Engineer: The target is a bacterial dUTPase: MLNIQKIFEAQDELDSKVVEVHGLEGKSLTGDITQALYVELGELAQEIGFFKYWKKNKKDDKARQYDEWADCMHFMASLGNKYDHVDYVLLGRVKSAMKRDIEHCINNEIAYHILFEELYTTNFNNEYEYAISLALLITIGLKLGMSYEDMEKAYFEKNQVNYDRLNSGY

The starting design is a 70-residue minibinder: MKFESADEQLRVLVSLHKEFARLAKSNLEKLKEKVKKLKEKYGDFFPGMFEFFEELIEELEDEEDDSSRF

The two are predicted to dock like this:
Amino acid sequence: MLNIQKIFEAQDELDSKVVEVHGLEGKSLTGDITQALYVELGELAQEIGFFKYWKKNKKDDKARQYDEWADCMHFMASLGNKYDHVDYVLLGRVKSAMKRDIEHCINNEIAYHILFEELYTTNFNNEYEYAISLALLITIGLKLGMSYEDMEKAYFEKNQVNYDRLNSGY
Amino acid sequence: MKFESADEQLRVLVSLHKEFARLAKSNLEKLKEKVKKLKEKYGDFFPGMFEFFEELIEELEDEEDDSSRF
């Protein structure tokens, strides 16, 4: 099982530092973070290439896919913190229920099209819709071949890159 | 009742979940009616979702009862 609490805590620390460094105290950032998540979902879809019907030889660069998945998780976790959806009882219960139902579907080969479409149409302000969207993103990671350990590693490698960027004065 | 593909099944799962999520924030009585009715048709396909929302309905009803006591 993915250690979501560890990710949310790490993301909250990073986001707090971003707010401090850029003087963003009191600003509502959820709209900007949502747009950033949409951009990263597009970049992940680009690296997967599931929609590129015109290409005969599709690249399958797992390292880039894992890196883009981690970018998506960064903004997803940021939204979870900003909207105060970190209630692990509710998120854990929804994730467990959706995992069970999605695992039944996965044995029948779910297309990436459906997973991304549902993520693009999520109301992230609603905690119940947020919880299913988190399960869908984790499902994309599983379809990429990521273990839960791979997901944690990819997230924290990206988290460190973001700290390094922030410390360098960008 | 059958689904023609896993894609169709996931679309229905997420669509129902999002509808139930909206009702959980706005109209508990309607949520209860829809969950009960749709479980008859879809319960065997999405046991996790229906279990979750049935538990959530119970939790939300307990919150209403506590509020009415005060």

Where do they meet?

Analyst: On a mostly helical surface of the target. Binder helix 1 runs from the target's Ile110, Ile114 and Leu115, past Glu118, to Tyr128, while binder helix 3 lies against the target's Arg93, Val94 and Arg100. All structures and outcomes here are computed, and none is confirmed by experiment.

Engineer: What does the binder mutation L10F do?

Analyst: It is predicted to boost binding greatly, making this design the incumbent. Leu10, in helix 1, rests on the target's Ile110, Ile114 and Leu115. Phe10 keeps those partners and also reaches Ile102 and Leu136, so the larger ring probably fills this hydrophobic patch more completely.

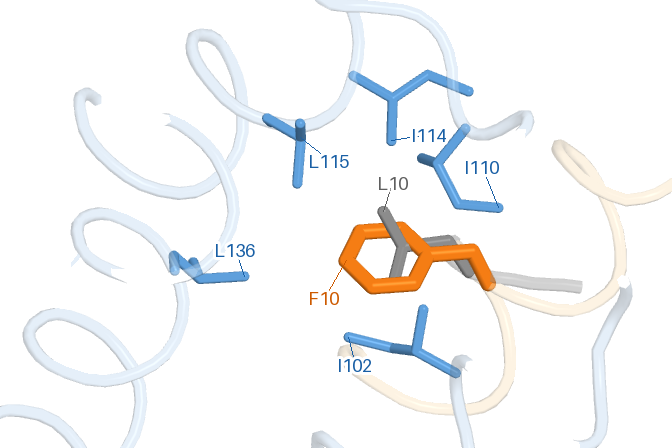
L10F, with the old side chain gray, the new one orange, and target Ile102, Ile110, Ile114, Leu115 and Leu136 blue. Only one of the repeated predictions is pictured each time, with dashes for its possible hydrogen bonds; the text follows the consensus of the predictions, so the two can differ.

Engineer: Building on that, what about V14R/F45H/F52Y?

Analyst: A large predicted loss. Arg14 adds a salt bridge to target Glu118, where Val14 simply packed, and His45 loses the faint target contact of Phe45. In helix 3, Tyr52 trades packing against target Leu90, Arg93 and Val94 for contact with Ala97 and a hydrogen bond to Tyr88. The new polar bonds may not repay the lost packing, but no single mutation can be blamed.

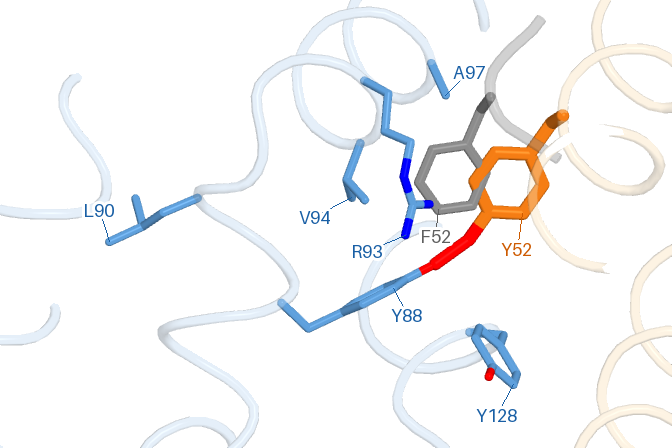
F52Y among target Tyr88, Leu90, Arg93, Val94 and Ala97.

Engineer: And S15G/H17E?

Analyst: That design is predicted to bind better and becomes the incumbent. Position 15 has no lasting target contact either way. Glu17 stays against target Ile132, loses the histidine's contact with Met98, and sits near the like-charged Asp101, so these contacts don't explain the gain. Further along helix 1, Phe10 exchanges target Ile102 for His104 and Cys105.

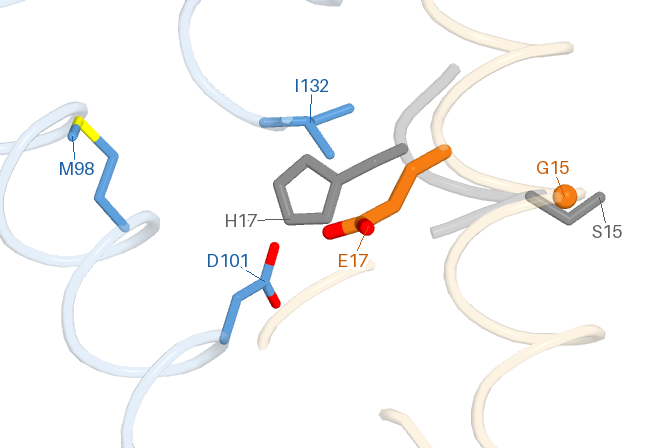
S15G/H17E with target Met98, Asp101 and Ile132.

Engineer: How does D7G/F52V fare?

Analyst: It is expected to be a much weaker binder. Gly7 gives up the aspartate's hydrogen bond to the backbone of target Ala111 and most of its contact with Ile114. Phe52 lay against target Arg93, Val94 and Ala97, whereas Val52 only grazes Ala97 and Arg100. Both mutations strip material from the interface, and either could be responsible.

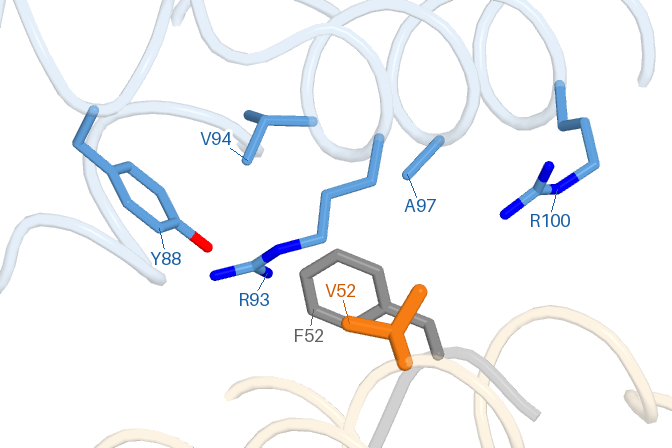
F52V beside target Arg93, Val94, Ala97 and Arg100.

Engineer: What about A6K/D7Q/S67A?

Analyst: A predicted gain, and all three are carried forward. Gln7 keeps the hydrogen bond to target Ala111, adds one to the backbone of Glu109, and packs against Ile110 as well as Ile114. Lys6 meets target Asn108 as alanine did, and position 67 stays off the interface. A longer, neutral amide plausibly suits this target loop, though its effect isn't isolated.

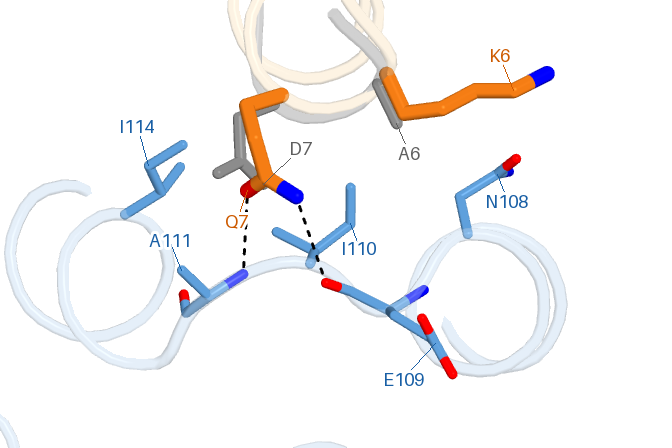
A6K/D7Q with target Asn108, Glu109, Ile110, Ala111 and Ile114.

Engineer: And R11H?

Analyst: It is predicted to diminish binding. Arg11 lies along target Ile114 and forms a salt bridge with Glu117. Histidine, shorter and mostly uncharged, does neither and merely brushes target Glu118, which likely accounts for the loss.

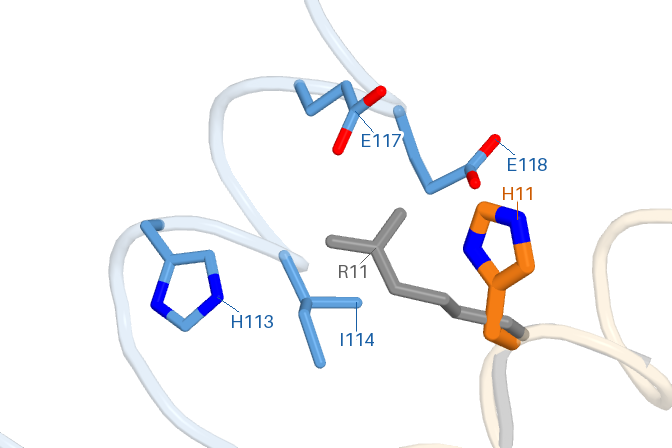
R11H near target Ile114, Glu117 and Glu118.

Engineer: What comes of Q9E/L38Q/G48E?

Analyst: This design is predicted to bind worse. Position 9 skims target His104 before and after, and position 38, in helix 2, stays clear of the target. Glu48 replaces the glycine's backbone hydrogen bond to target Arg100 with packing and a salt bridge. That hardly explains a loss; a polar residue in place of Leu38 might unsettle the binder's own fold.

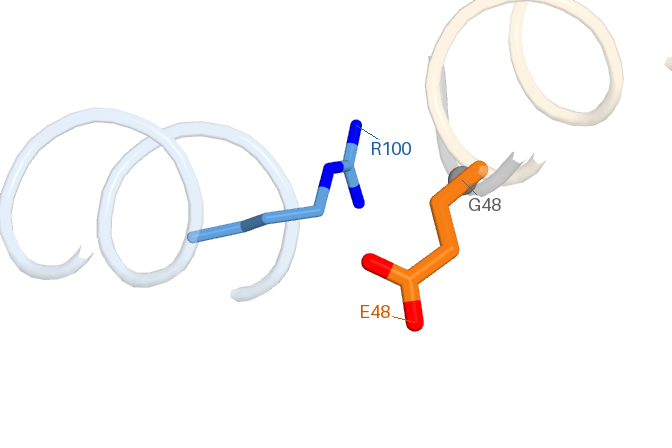
G48E beside target Arg100.

Engineer: And Q9E/F45N?

Analyst: The predicted loss is large. Glu9 again only skims target His104, and neither Phe45 nor Asn45 holds a steady target contact, so the interface offers no explanation. Phe45 may support the binder's core, but Q9E is never tried alone.

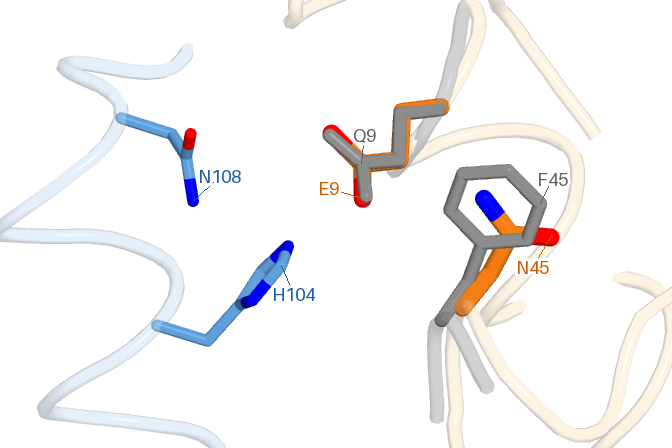
Q9E/F45N with target His104 and Asn108.

Engineer: What does F53Y do?

Analyst: It is predicted to diminish binding sharply. Phe53, in helix 3, has no stable contact with the target. Tyr53 just reaches target Tyr128, while binder Leu13 loses its packing against target His104. These small shifts leave the cause unclear, though the hydroxyl may fit poorly between the binder's helices.

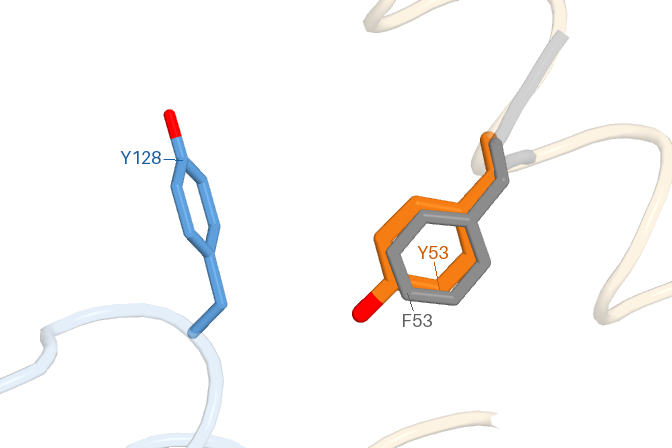
F53Y near target Tyr128.

Engineer: And the combination G48E/F53Y?

Analyst: It is expected to be a weaker binder than the incumbent. Glu48 leans on target Arg100, without the glycine's backbone hydrogen bond or, this time, a salt bridge, and Tyr53 again grazes target Tyr128. The loss is smaller than with F53Y alone, for reasons the contacts don't reveal.

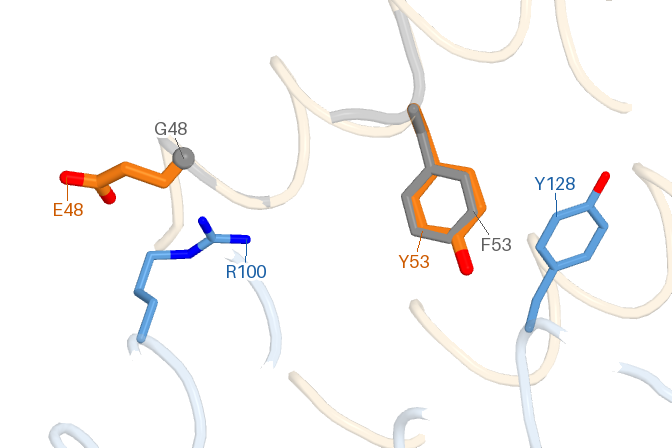
G48E/F53Y with target Arg100 and Tyr128.

Engineer: How about V14S?

Analyst: It is predicted to bind far worse. Ser14 still packs against target Glu118 and even adds a hydrogen bond to it, while binder Lys18 loses contact with target Glu129. Since the design containing Arg14 also fell behind, a compact nonpolar side chain may serve better here than a polar partner for that glutamate.

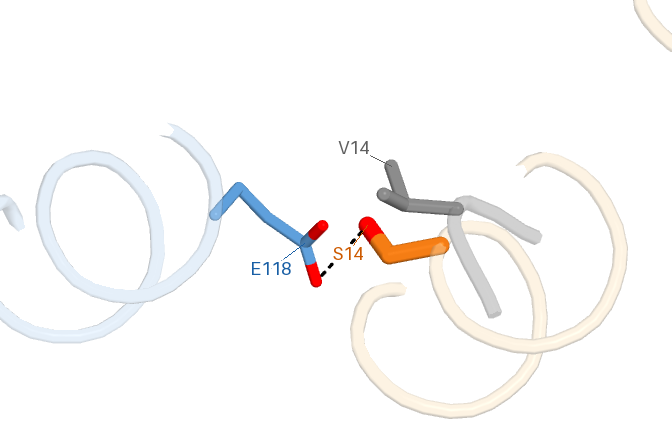
V14S beside target Glu118.

Engineer: What happens with M49L/E59M?

Analyst: A large predicted loss. Met49 only brushed target Arg100, and Leu49 gains a backbone hydrogen bond to target Asp101. Met59, however, gives up the glutamate's salt bridge to target Arg93, and binder Phe10 and Leu13 both come away from target His104. The missing charge pair is a plausible cause, but the two mutations can't be separated.

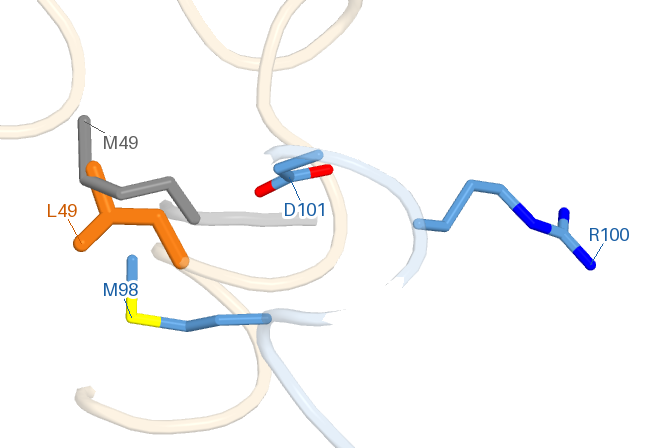
M49L with target Met98, Arg100 and Asp101.

Engineer: And F10M/A21R?

Analyst: That is expected to be a far weaker binder. Its placement on the target is too uncertain for new contacts to be described. In the incumbent, Phe10 fills the patch around target Ile110 and Leu115, and Ala21 sits against target Asn126 and Tyr128. Losing the ring or crowding the alanine's spot could each dislodge helix 1.

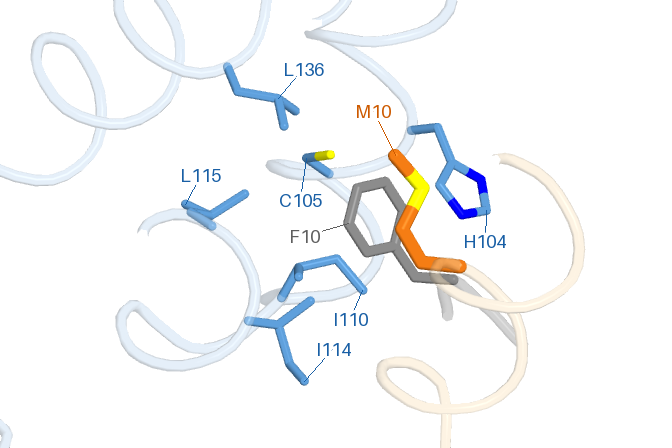
F10M with target His104, Cys105, Ile110, Ile114 and Leu115.

Engineer: What about D65A?

Analyst: Predicted binding is essentially unchanged, so the incumbent stays. Neither residue engages the target from this position near the end of helix 3, which fits the lack of effect.

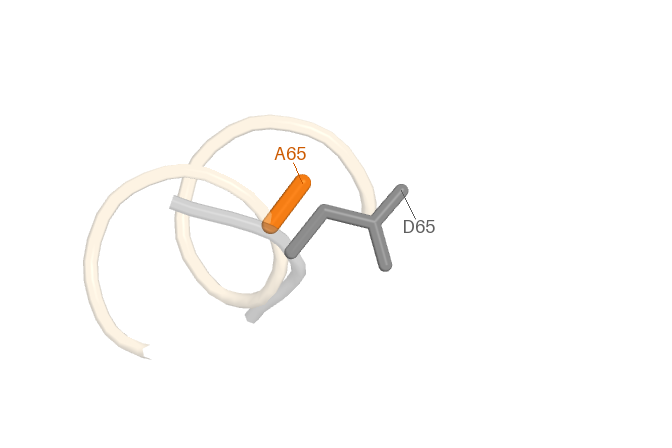
D65A, with no target residue close enough to be drawn.

Engineer: How does A21V fare?

Analyst: It is predicted to bind much worse. Val21 still touches target Tyr128 but lacks the alanine's backbone hydrogen bond to Asn126. Binder Lys18 also loses its hydrogen bonds to target Glu118 and Thr121, and binder Arg22 its packing against target Glu129. The branched side chain seems to wedge this stretch of helix away.

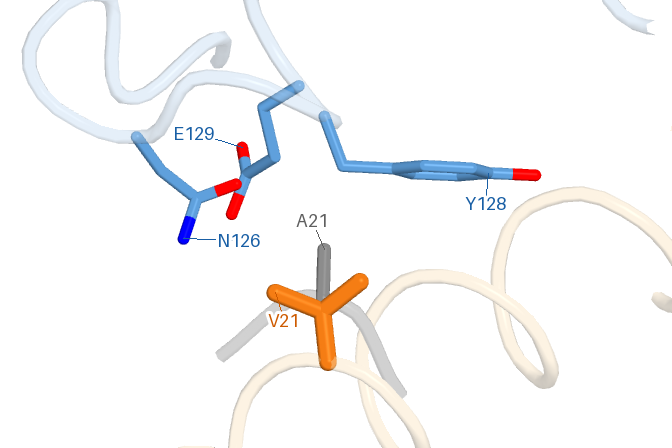
A21V among target Asn126, Tyr128 and Glu129.

Engineer: And Q7R/K25L/G48R?

Analyst: The prediction is a large loss, with no reliable bound arrangement. The mutations replace Gln7, which bonds to the target's loop, Lys25, which pairs with target Glu127 and rests on Tyr128, and Gly48, whose backbone bonds to target Arg100. Arg48 might repel that arginine, but any of the three could matter.

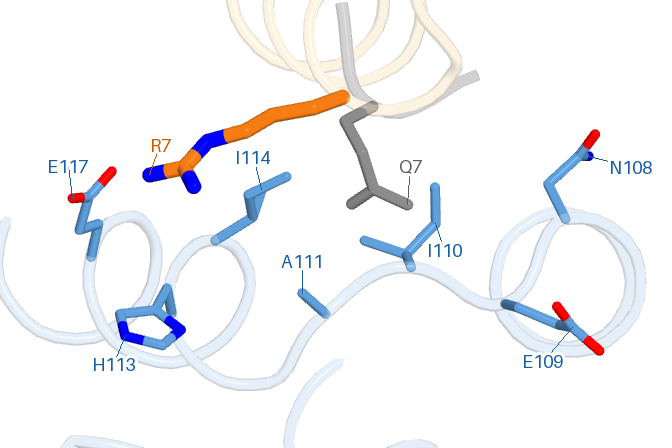
Q7R with target Glu109, Ile110, Ala111 and Ile114.

Engineer: Which design comes out best overall?

Analyst: The one carrying A6K/D7Q/L10F/S15G/H17E/S67A. It is predicted to bind far better than the start, with a confidently modelled interface.

Its sequence is: MKFESKQEQFRVLVGLEKEFARLAKSNLEKLKEKVKKLKEKYGDFFPGMFEFFEELIEELEDEEDDASRF

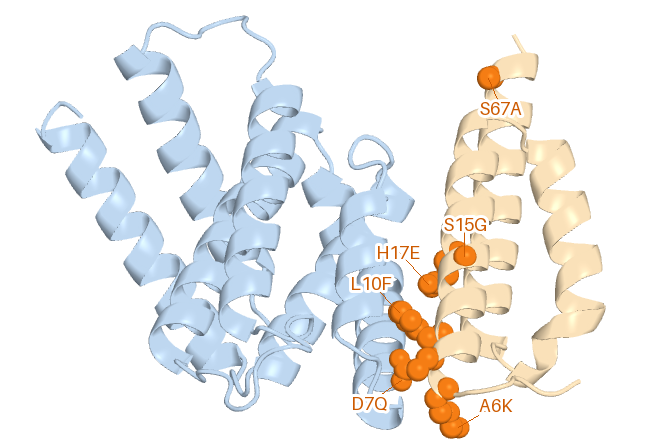
The final complex, with the target pale blue, the binder pale orange and the side chains that differ from the start as orange spheres.

Engineer: So what does this target want from a binder?

Analyst: Along binder helix 1, the predictions favor an aromatic ring at 10 for the hydrophobic patch, arginine at 11 to reach target Glu117, a compact nonpolar valine at 14, and a small alanine at 21. Binder Lys18, Arg22 and Lys25 complement the target's Glu118, Glu129 and Glu127. With less certainty, because these positions changed alongside others, the predictions favor glutamine at 7 for the target's loop backbone and, in helix 3, glycine at 48, phenylalanine at 52 and glutamate at 59 opposite target Arg93.

They disfavor extra bulk at binder position 21, polar replacements at 14, and shrinking side chains that already pack well. Designs with more polar residues at 38, 45 or 53 also lose predicted binding, although those positions scarcely meet the target. An added hydrogen bond or salt bridge is no guarantee of a predicted gain here, especially when existing packing is lost with it.